Mutations in a nanobody designed against a DsrE/DsrF-like protein

The target is a DsrE/DsrF-like family protein from Methylacidimicrobium.

Target sequence: MPGPPSPKQICLLLTVDRRSERFASFLQALEERRKQGDLVYLYCLDEGIREIDSFIPQAGPQLRLFGCAYAAMRRSLPRNPEVLYGGLGLLADLISGTDELLAF

Starting nanobody sequence: EVQLVESGGGVVQPGGSLRLSCAASGFTFRKSLMSWVRQAPGKGPEWVSAIFGGSGSTYYADSVKGRFTISRDNSKNTLYLQMNSLRPEDTALYYCAKDATPGVDLEEEISSQGTLVTVSS

Predicted starting complex, target first:
Amino acid sequence: MPGPPSPKQICLLLTVDRRSERFASFLQALEERRKQGDLVYLYCLDEGIREIDSFIPQAGPQLRLFGCAYAAMRRSLPRNPEVLYGGLGLLADLISGTDELLAF
Amino acid sequence: EVQLVESGGGVVQPGGSLRLSCAASGFTFRKSLMSWVRQAPGKGPEWVSAIFGGSGSTYYADSVKGRFTISRDNSKNTLYLQMNSLRPEDTALYYCAKDATPGVDLEEEISSQGTLVTVSS
């Protein structure tokens, strides 16, 4: 019998804030992937950038936090030093460097 | 298993330059986010810089921006940090790390002995 599957590296894109029904779906996916032992690269953009600070306490071996610099600037949100900010180049790097992409 | 071996540290005067190297093995280097982390005497670890394997986009802490340049050579599985205009506050043990970003517990991301950089007049 093969052993348990190796952990995957998953890119989760969050485009909505907590008021959206898709935010609940996002939270469920995040929890399921963390329970599976996957490493989650969370990229927040659009309205999702408003939520990125709430995930800082969860950052660690299974969760890395990234933010869209343009989205933060447009919303006058300060950059948090515990988050790595970038643009479409950062997003492309995350997609090419992970096994799976899920968007919300 | 991930193996990371740093080299190139030494003693330099303020304003000097050093180039650090990190030999990597045990993972797919070309796809990986690679980072430099440093730890000054008596302080906790500080994230310094990162470079992605895909487009090669680079990121720096504000304290080193404009003075340090991260780079990689995927054909040699090697990460580099060019440090220019060194200051006494850059004195630290420098580690390379896989997947280290600013918001994580950097002590848990360090898996090597590091290379010591001392900047003193």

All structures and outcomes below are computed predictions, plausible but not checked by experiment.

(1) The nanobody mutations S57Y and P102N together give a large predicted loss against the starting design. Before the change, binder S57 hydrogen-bonds to target D93, and binder P102 rests against target E82 and L84. The variant cannot be placed on the target with confidence, so its contacts are unknown. Tyrosine may be too bulky for the serine's place, and asparagine lacks proline's rigid, nonpolar ring, but the two effects cannot be separated. Neither mutation is kept.

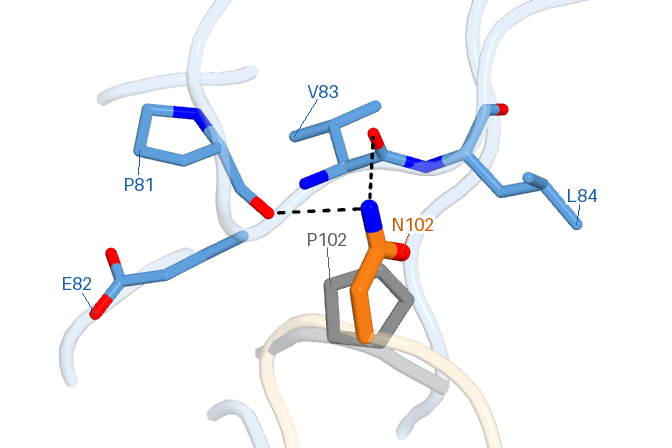
P102N beside target P81, E82, V83 and L84, with the old side chain in gray, the new one in orange and target residues in blue. These views use one predicted model apiece and draw its polar contacts as dashes; a bond that most other predictions lack is treated as absent in the text.

(2) With F52I alone, the nanobody is expected to be a weaker binder, and the starting design stays. Binder F52 lies against target F66, L90, D93 and L94, a mostly hydrophobic patch formed by a strand and a helix. No reliable binding arrangement emerges for the variant. Isoleucine is also hydrophobic, so the likely problem is shape: it branches close to the backbone and may fit the patch less well than a flat ring.

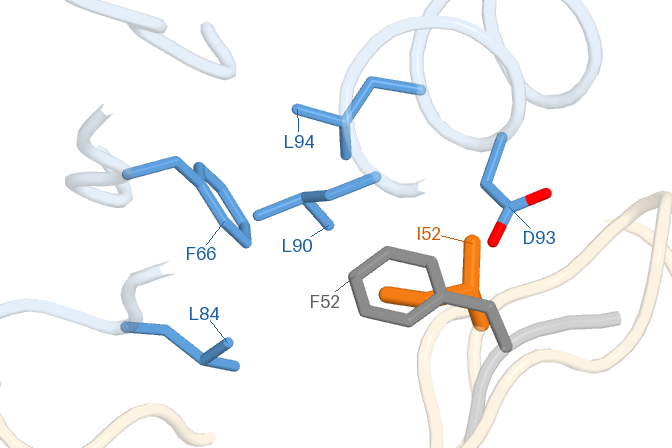
F52I with target F66, L84, L90, D93 and L94.

(3) The pair Y59I and T101Y comes out far behind in the prediction and is dropped. In the starting design, binder Y59 covers target L84 and L90, while binder T101 touches target F66. The mutations remove an aromatic ring from one site and add one at another. Either could disturb the fit, but the modelled complex is too uncertain to show how.

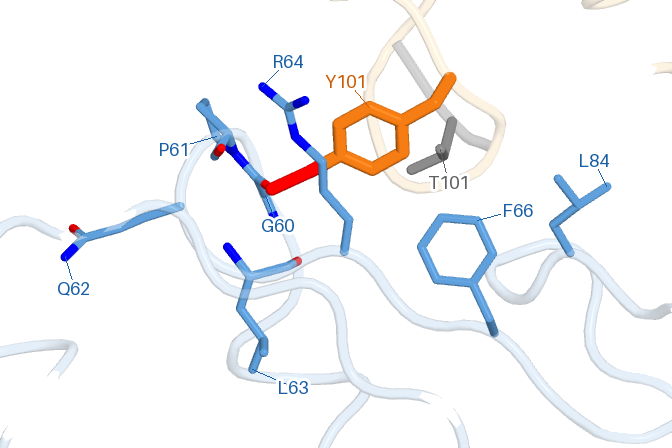
T101Y near target R64, F66 and L84.

(4) G54R leaves the prediction essentially unchanged and is not carried forward. Binder G54 only grazes target D93 and S96. The arginine settles against target S96, while binder F52 loses its contact with target F66. A long side chain apparently fits here, although the contact it adds may be offset by the one lost.

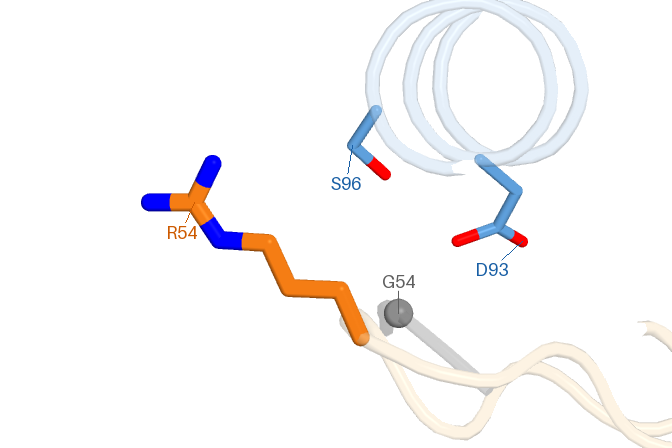
G54R with target D93 and S96.

(5) Combining S57M, Y59F and P102A produces a large predicted loss, and all are discarded. Methionine has no hydroxyl to continue the hydrogen bond from binder S57 to target D93. Phenylalanine retains the ring that meets target L84 and L90, whereas alanine offers target E82 and L84 less surface than proline. The variant has no dependable placement. Positions 57 and 102 also change in trial 1, which casts suspicion on them without singling out either.

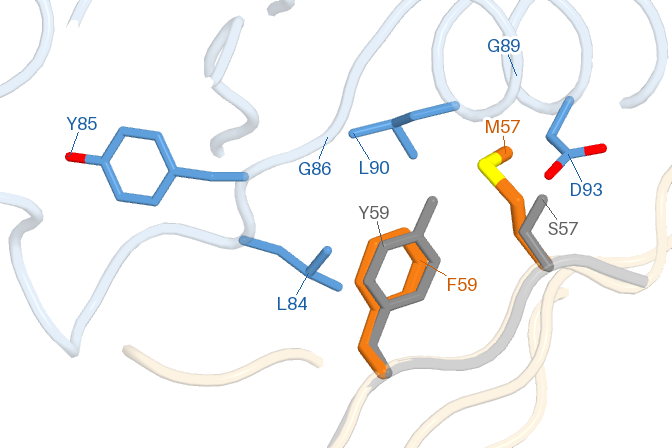
Y59F and S57M, with the variant laid onto the earlier design's pose, beside target L84, Y85, L90 and D93.

(6) A variant carrying T101Y and E109Y is expected to be a weaker binder, so the starting design remains the best design so far. The mutations replace the small threonine next to target F66 and remove the glutamate that forms a salt bridge with target R64. Where the tyrosines would sit is unresolved. T101Y also appears in trial 3, suggesting that a large ring is unwelcome there, though in both cases another mutation accompanies it.

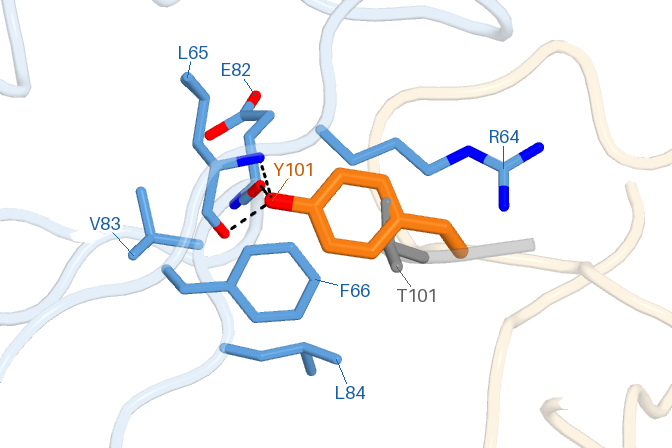
T101Y with target R64, F66, E82 and L84.

(7) S55I yields a predicted gain and becomes the best design so far. Binder S55 hydrogen-bonds to target D93 through both side chain and backbone. Isoleucine keeps the backbone bond and trades the hydroxyl for nonpolar contact with target A92 on the helix. The backbones of binder G56 and S57 now also bond to target D93. The gain plausibly comes from a loop that is better seated around this aspartate.

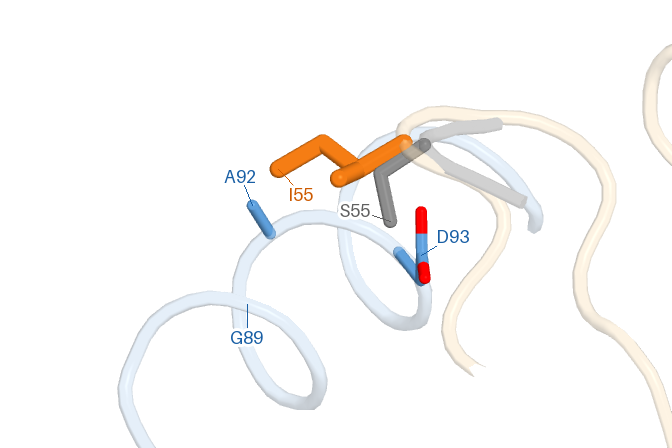
S55I beside target G89, A92 and D93.

(8) I55L with G56R comes out about level in the prediction, and the S55I design is retained. Leucine preserves the backbone bond to target D93 and spreads across target G89, A92 and D93. Arginine at binder position 56 hardly reaches target D93, and the backbone bond made by the glycine disappears. Wider packing may balance the lost bond, or neither may matter much.

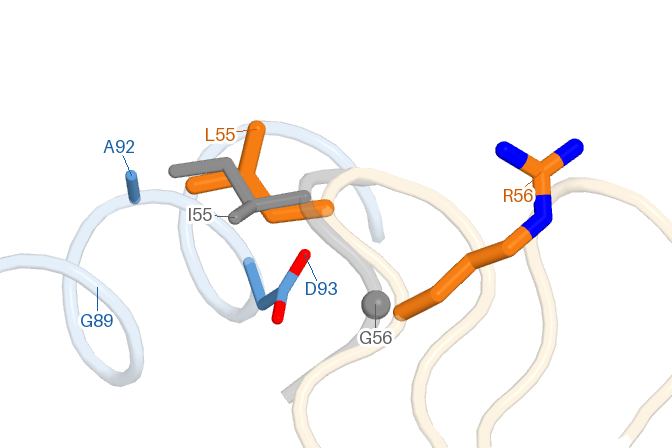
I55L and G56R beside target G89, A92 and D93.

(9) The single binder mutation D99H causes a large predicted loss and is rejected. In the best design so far, binder D99 sits against the target's strands, hydrogen-bonding to target Q9 and Y41, touching target L39 and making a backbone hydrogen bond with target R64. The histidine variant gives no trustworthy complex. A larger, mostly neutral ring is probably a poor substitute for a compact carboxylate at this site.

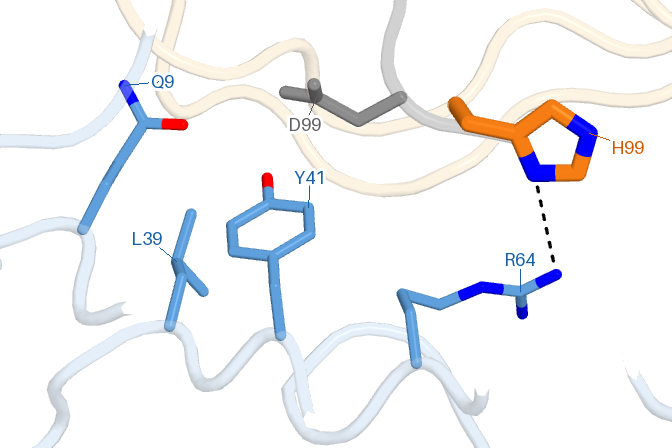
Binder D99H with target Q9, L39, Y41 and R64.

(10) With K31R and E109L, the nanobody is expected to be a much stronger binder, and both mutations are carried forward. Binder K31 only brushes target S96 and G97. Arginine lies against target G97, hydrogen-bonds to the backbone of target T98 and forms a salt bridge with target D99, interactions that suit its broad, charged guanidinium group. Binder K98 also gains a hydrogen bond to target Q9. Leucine at position 109 gives up the salt bridge to target R64, so that pairing appears dispensable here. The contacts point toward R31, although this trial does not isolate it.

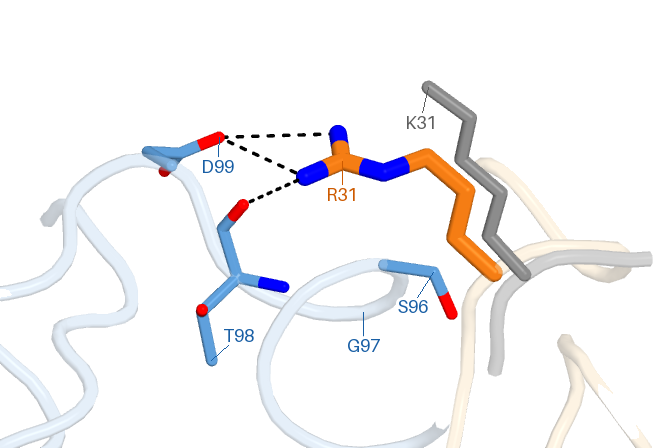
K31R beside target S96, G97, T98 and D99.

(11) I55L, now on its own, makes no appreciable difference to the prediction, and isoleucine stays. Both residues touch target A92 and bond through the backbone to target D93, and leucine adds some packing against that aspartate. As in trial 8, the position seems to accept either aliphatic side chain.

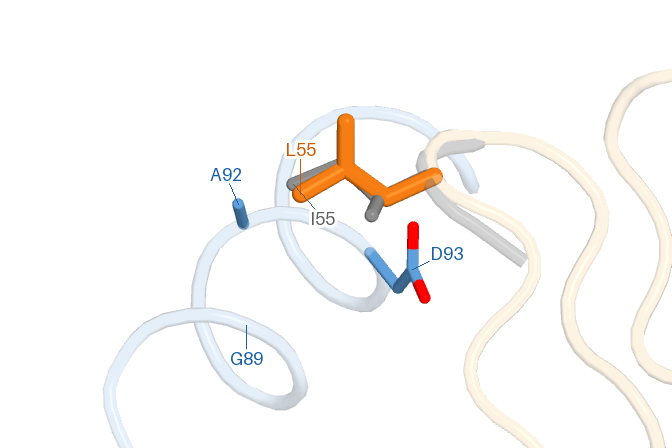
I55L with target G89, A92 and D93.

(12) The binder mutations D99Y and G103K come out far behind in the prediction and are not kept. Tyrosine retains the backbone bond to target R64 and leans on that residue, but loses the aspartate's contacts with target L39 and Y41. Where binder G103 makes little contact, lysine reaches target I56, A59 and E82, forming a salt bridge with the last. Elsewhere, binder R31 no longer rests on target G97, and binder K98 loses its bond to target Q9. Given trial 9, replacing the aspartate is the likelier cause, and the new salt bridge does not rescue the variant.

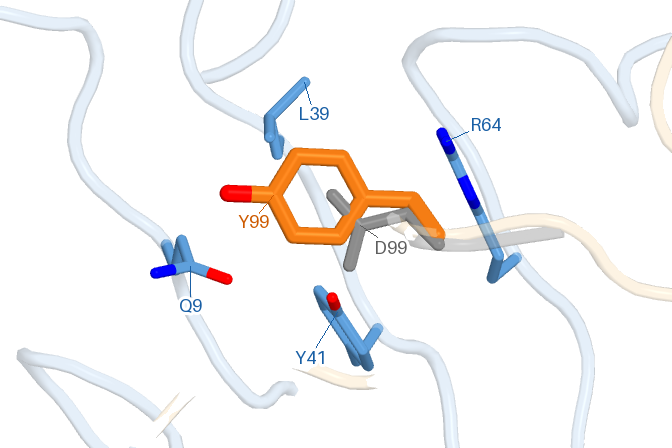
Binder D99Y with target Q9, L39, Y41 and R64.

(13) S57T, T58I and E107A together bring a predicted gain, making this the best design so far. Threonine keeps a small hydroxyl side chain and, like serine, bonds to target D93 through side chain and backbone. Binder positions 58 and 107 have no lasting contact with the target before or after. Binder Y59 gains packing against target Y85 and a hydrogen bond to its backbone, while binder I55 loses contact with target A92. A subtle repositioning may explain the gain, but no single mutation can be credited.

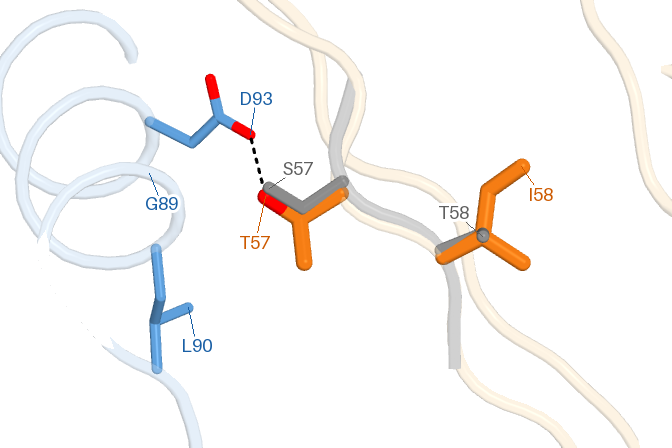
S57T and T58I with target G89, L90 and D93.

(14) Introducing T57D and Y59R is expected to give a much weaker binder, and both are set aside. Aspartate touches target L90 and keeps the backbone bond to target D93, but loses the side-chain bond and puts a negative charge near that carboxylate. Arginine still meets target L84 and the backbone of target Y85, without tyrosine's packing on the latter. Binder L33 gains contact with target F66. Charge repulsion and loss of the aromatic ring are both plausible causes.

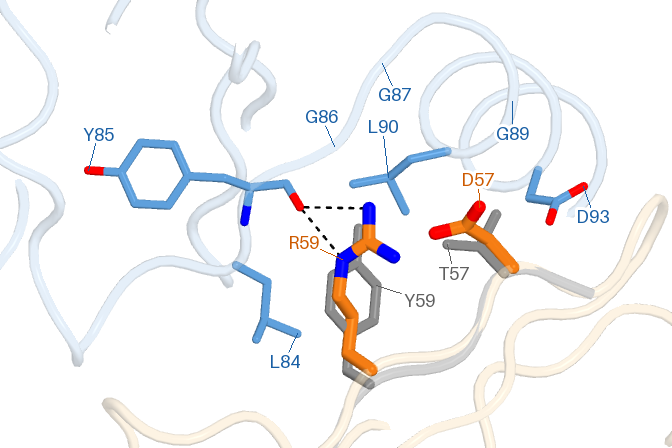
Y59R and T57D beside target L84, Y85, L90 and D93.

(15) For F52L with G53S, the prediction is roughly a tie, so the trial 13 design stands. Leucine holds target F66 and D93 but loses target L90 and L94, and serine adds only glancing contacts. New backbone hydrogen bonds link binder R31 to target Q9 and binder G54 to target D93, and binder L33 meets target Y41. Meanwhile, binder K98 loses its bond to target Q9, and binder D99 loses target L39 and Y41. These rearrangements may offset one another. They also suggest that the Y41 bond alone does not explain the sensitivity of binder position 99.

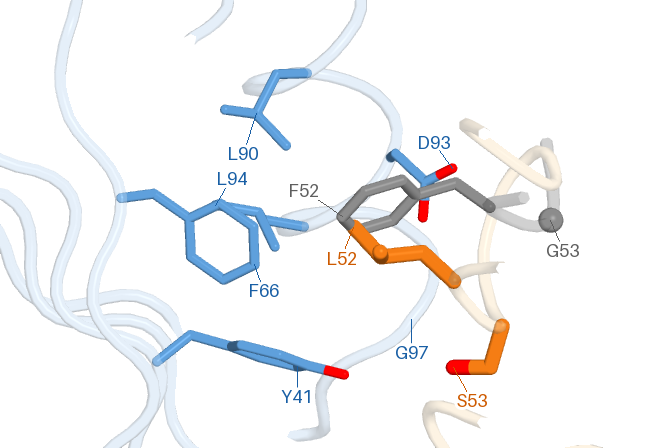
F52L and G53S with target Y41, F66, L90, D93 and L94.

(16) R31I alone leads to a large predicted loss, and arginine is retained. Isoleucine still contacts target G97 but cannot form the salt bridge to target D99. Further away, binder T57 loses its hydrogen bonds to target D93, and binder D99 parts from target L39, although binder G54 and I55 gain contacts with target D93. The charge pair at position 31 probably helps hold the wider interface in register, which nonpolar contact alone does not seem to do.

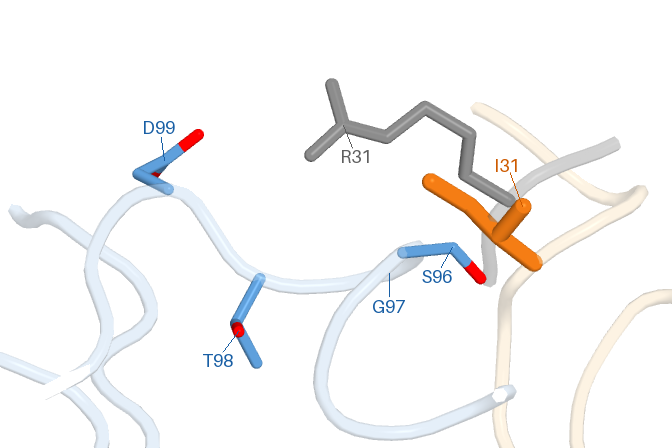
R31I beside target S96, G97, T98 and D99.

(17) The combination of F52I and G103R comes out far behind in the prediction and is not adopted. It removes the ring lying on target F66, L90, D93 and L94, and puts a long cation in place of a glycine that skims target A59 and E82. The variant's contacts cannot be assigned reliably. The loss is larger than for F52I alone, hinting that G103R adds a penalty, although trial 2 starts from a different design.

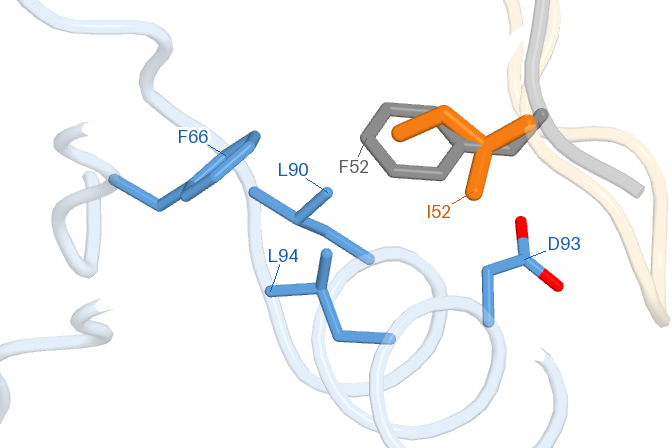
F52I with target F66, L90, D93 and L94.

The best design overall comes from trial 13 and carries K31R, S55I, S57T, T58I, E107A and E109L. Its interface is modelled with confidence, and it is expected to be a much stronger binder than the starting nanobody.

Final sequence: EVQLVESGGGVVQPGGSLRLSCAASGFTFRRSLMSWVRQAPGKGPEWVSAIFGGIGTIYYADSVKGRFTISRDNSKNTLYLQMNSLRPEDTALYYCAKDATPGVDLAELISSQGTLVTVSS

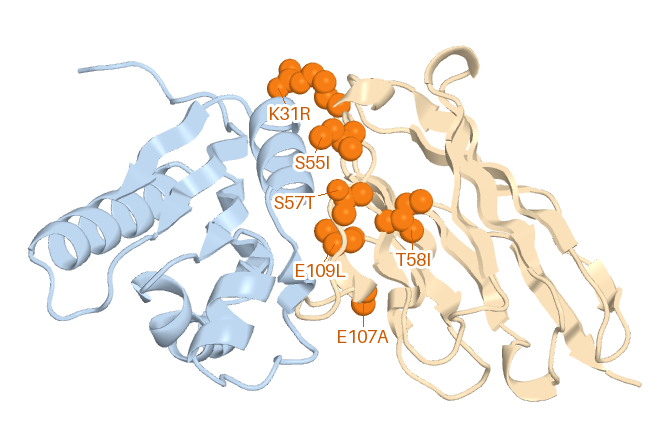
The whole final complex, with the target in pale blue, the binder in pale orange and side chains that differ from the start as orange spheres.

Against this target, the predictions favor polar anchors combined with hydrophobic packing. The clearest preferences are arginine at binder position 31, paired with target D99, and aspartate at binder position 99, beside target L39, Y41 and R64. Target D93 is best met by the backbone of binder residues 55 to 57, with isoleucine or leucine at 55 and a small hydroxyl side chain at 57. Binder F52 covers target F66, L90 and L94, although leucine is tolerated there alongside G53S, and binder Y59 covers target L84 and Y85. Binder W47, T101 and P102 complete the packing around target L84, while binder K98 bonds to target Q9 and binder V104 meets target G60 and R64.

The predictions disfavor isoleucine at binder positions 31 and 52, and bulky rings at 99. With less certainty, because the evidence comes from combined mutations, they also disfavor large or acidic residues at 57, replacing Y59 or P102, tyrosine at 101 and long cations at 103.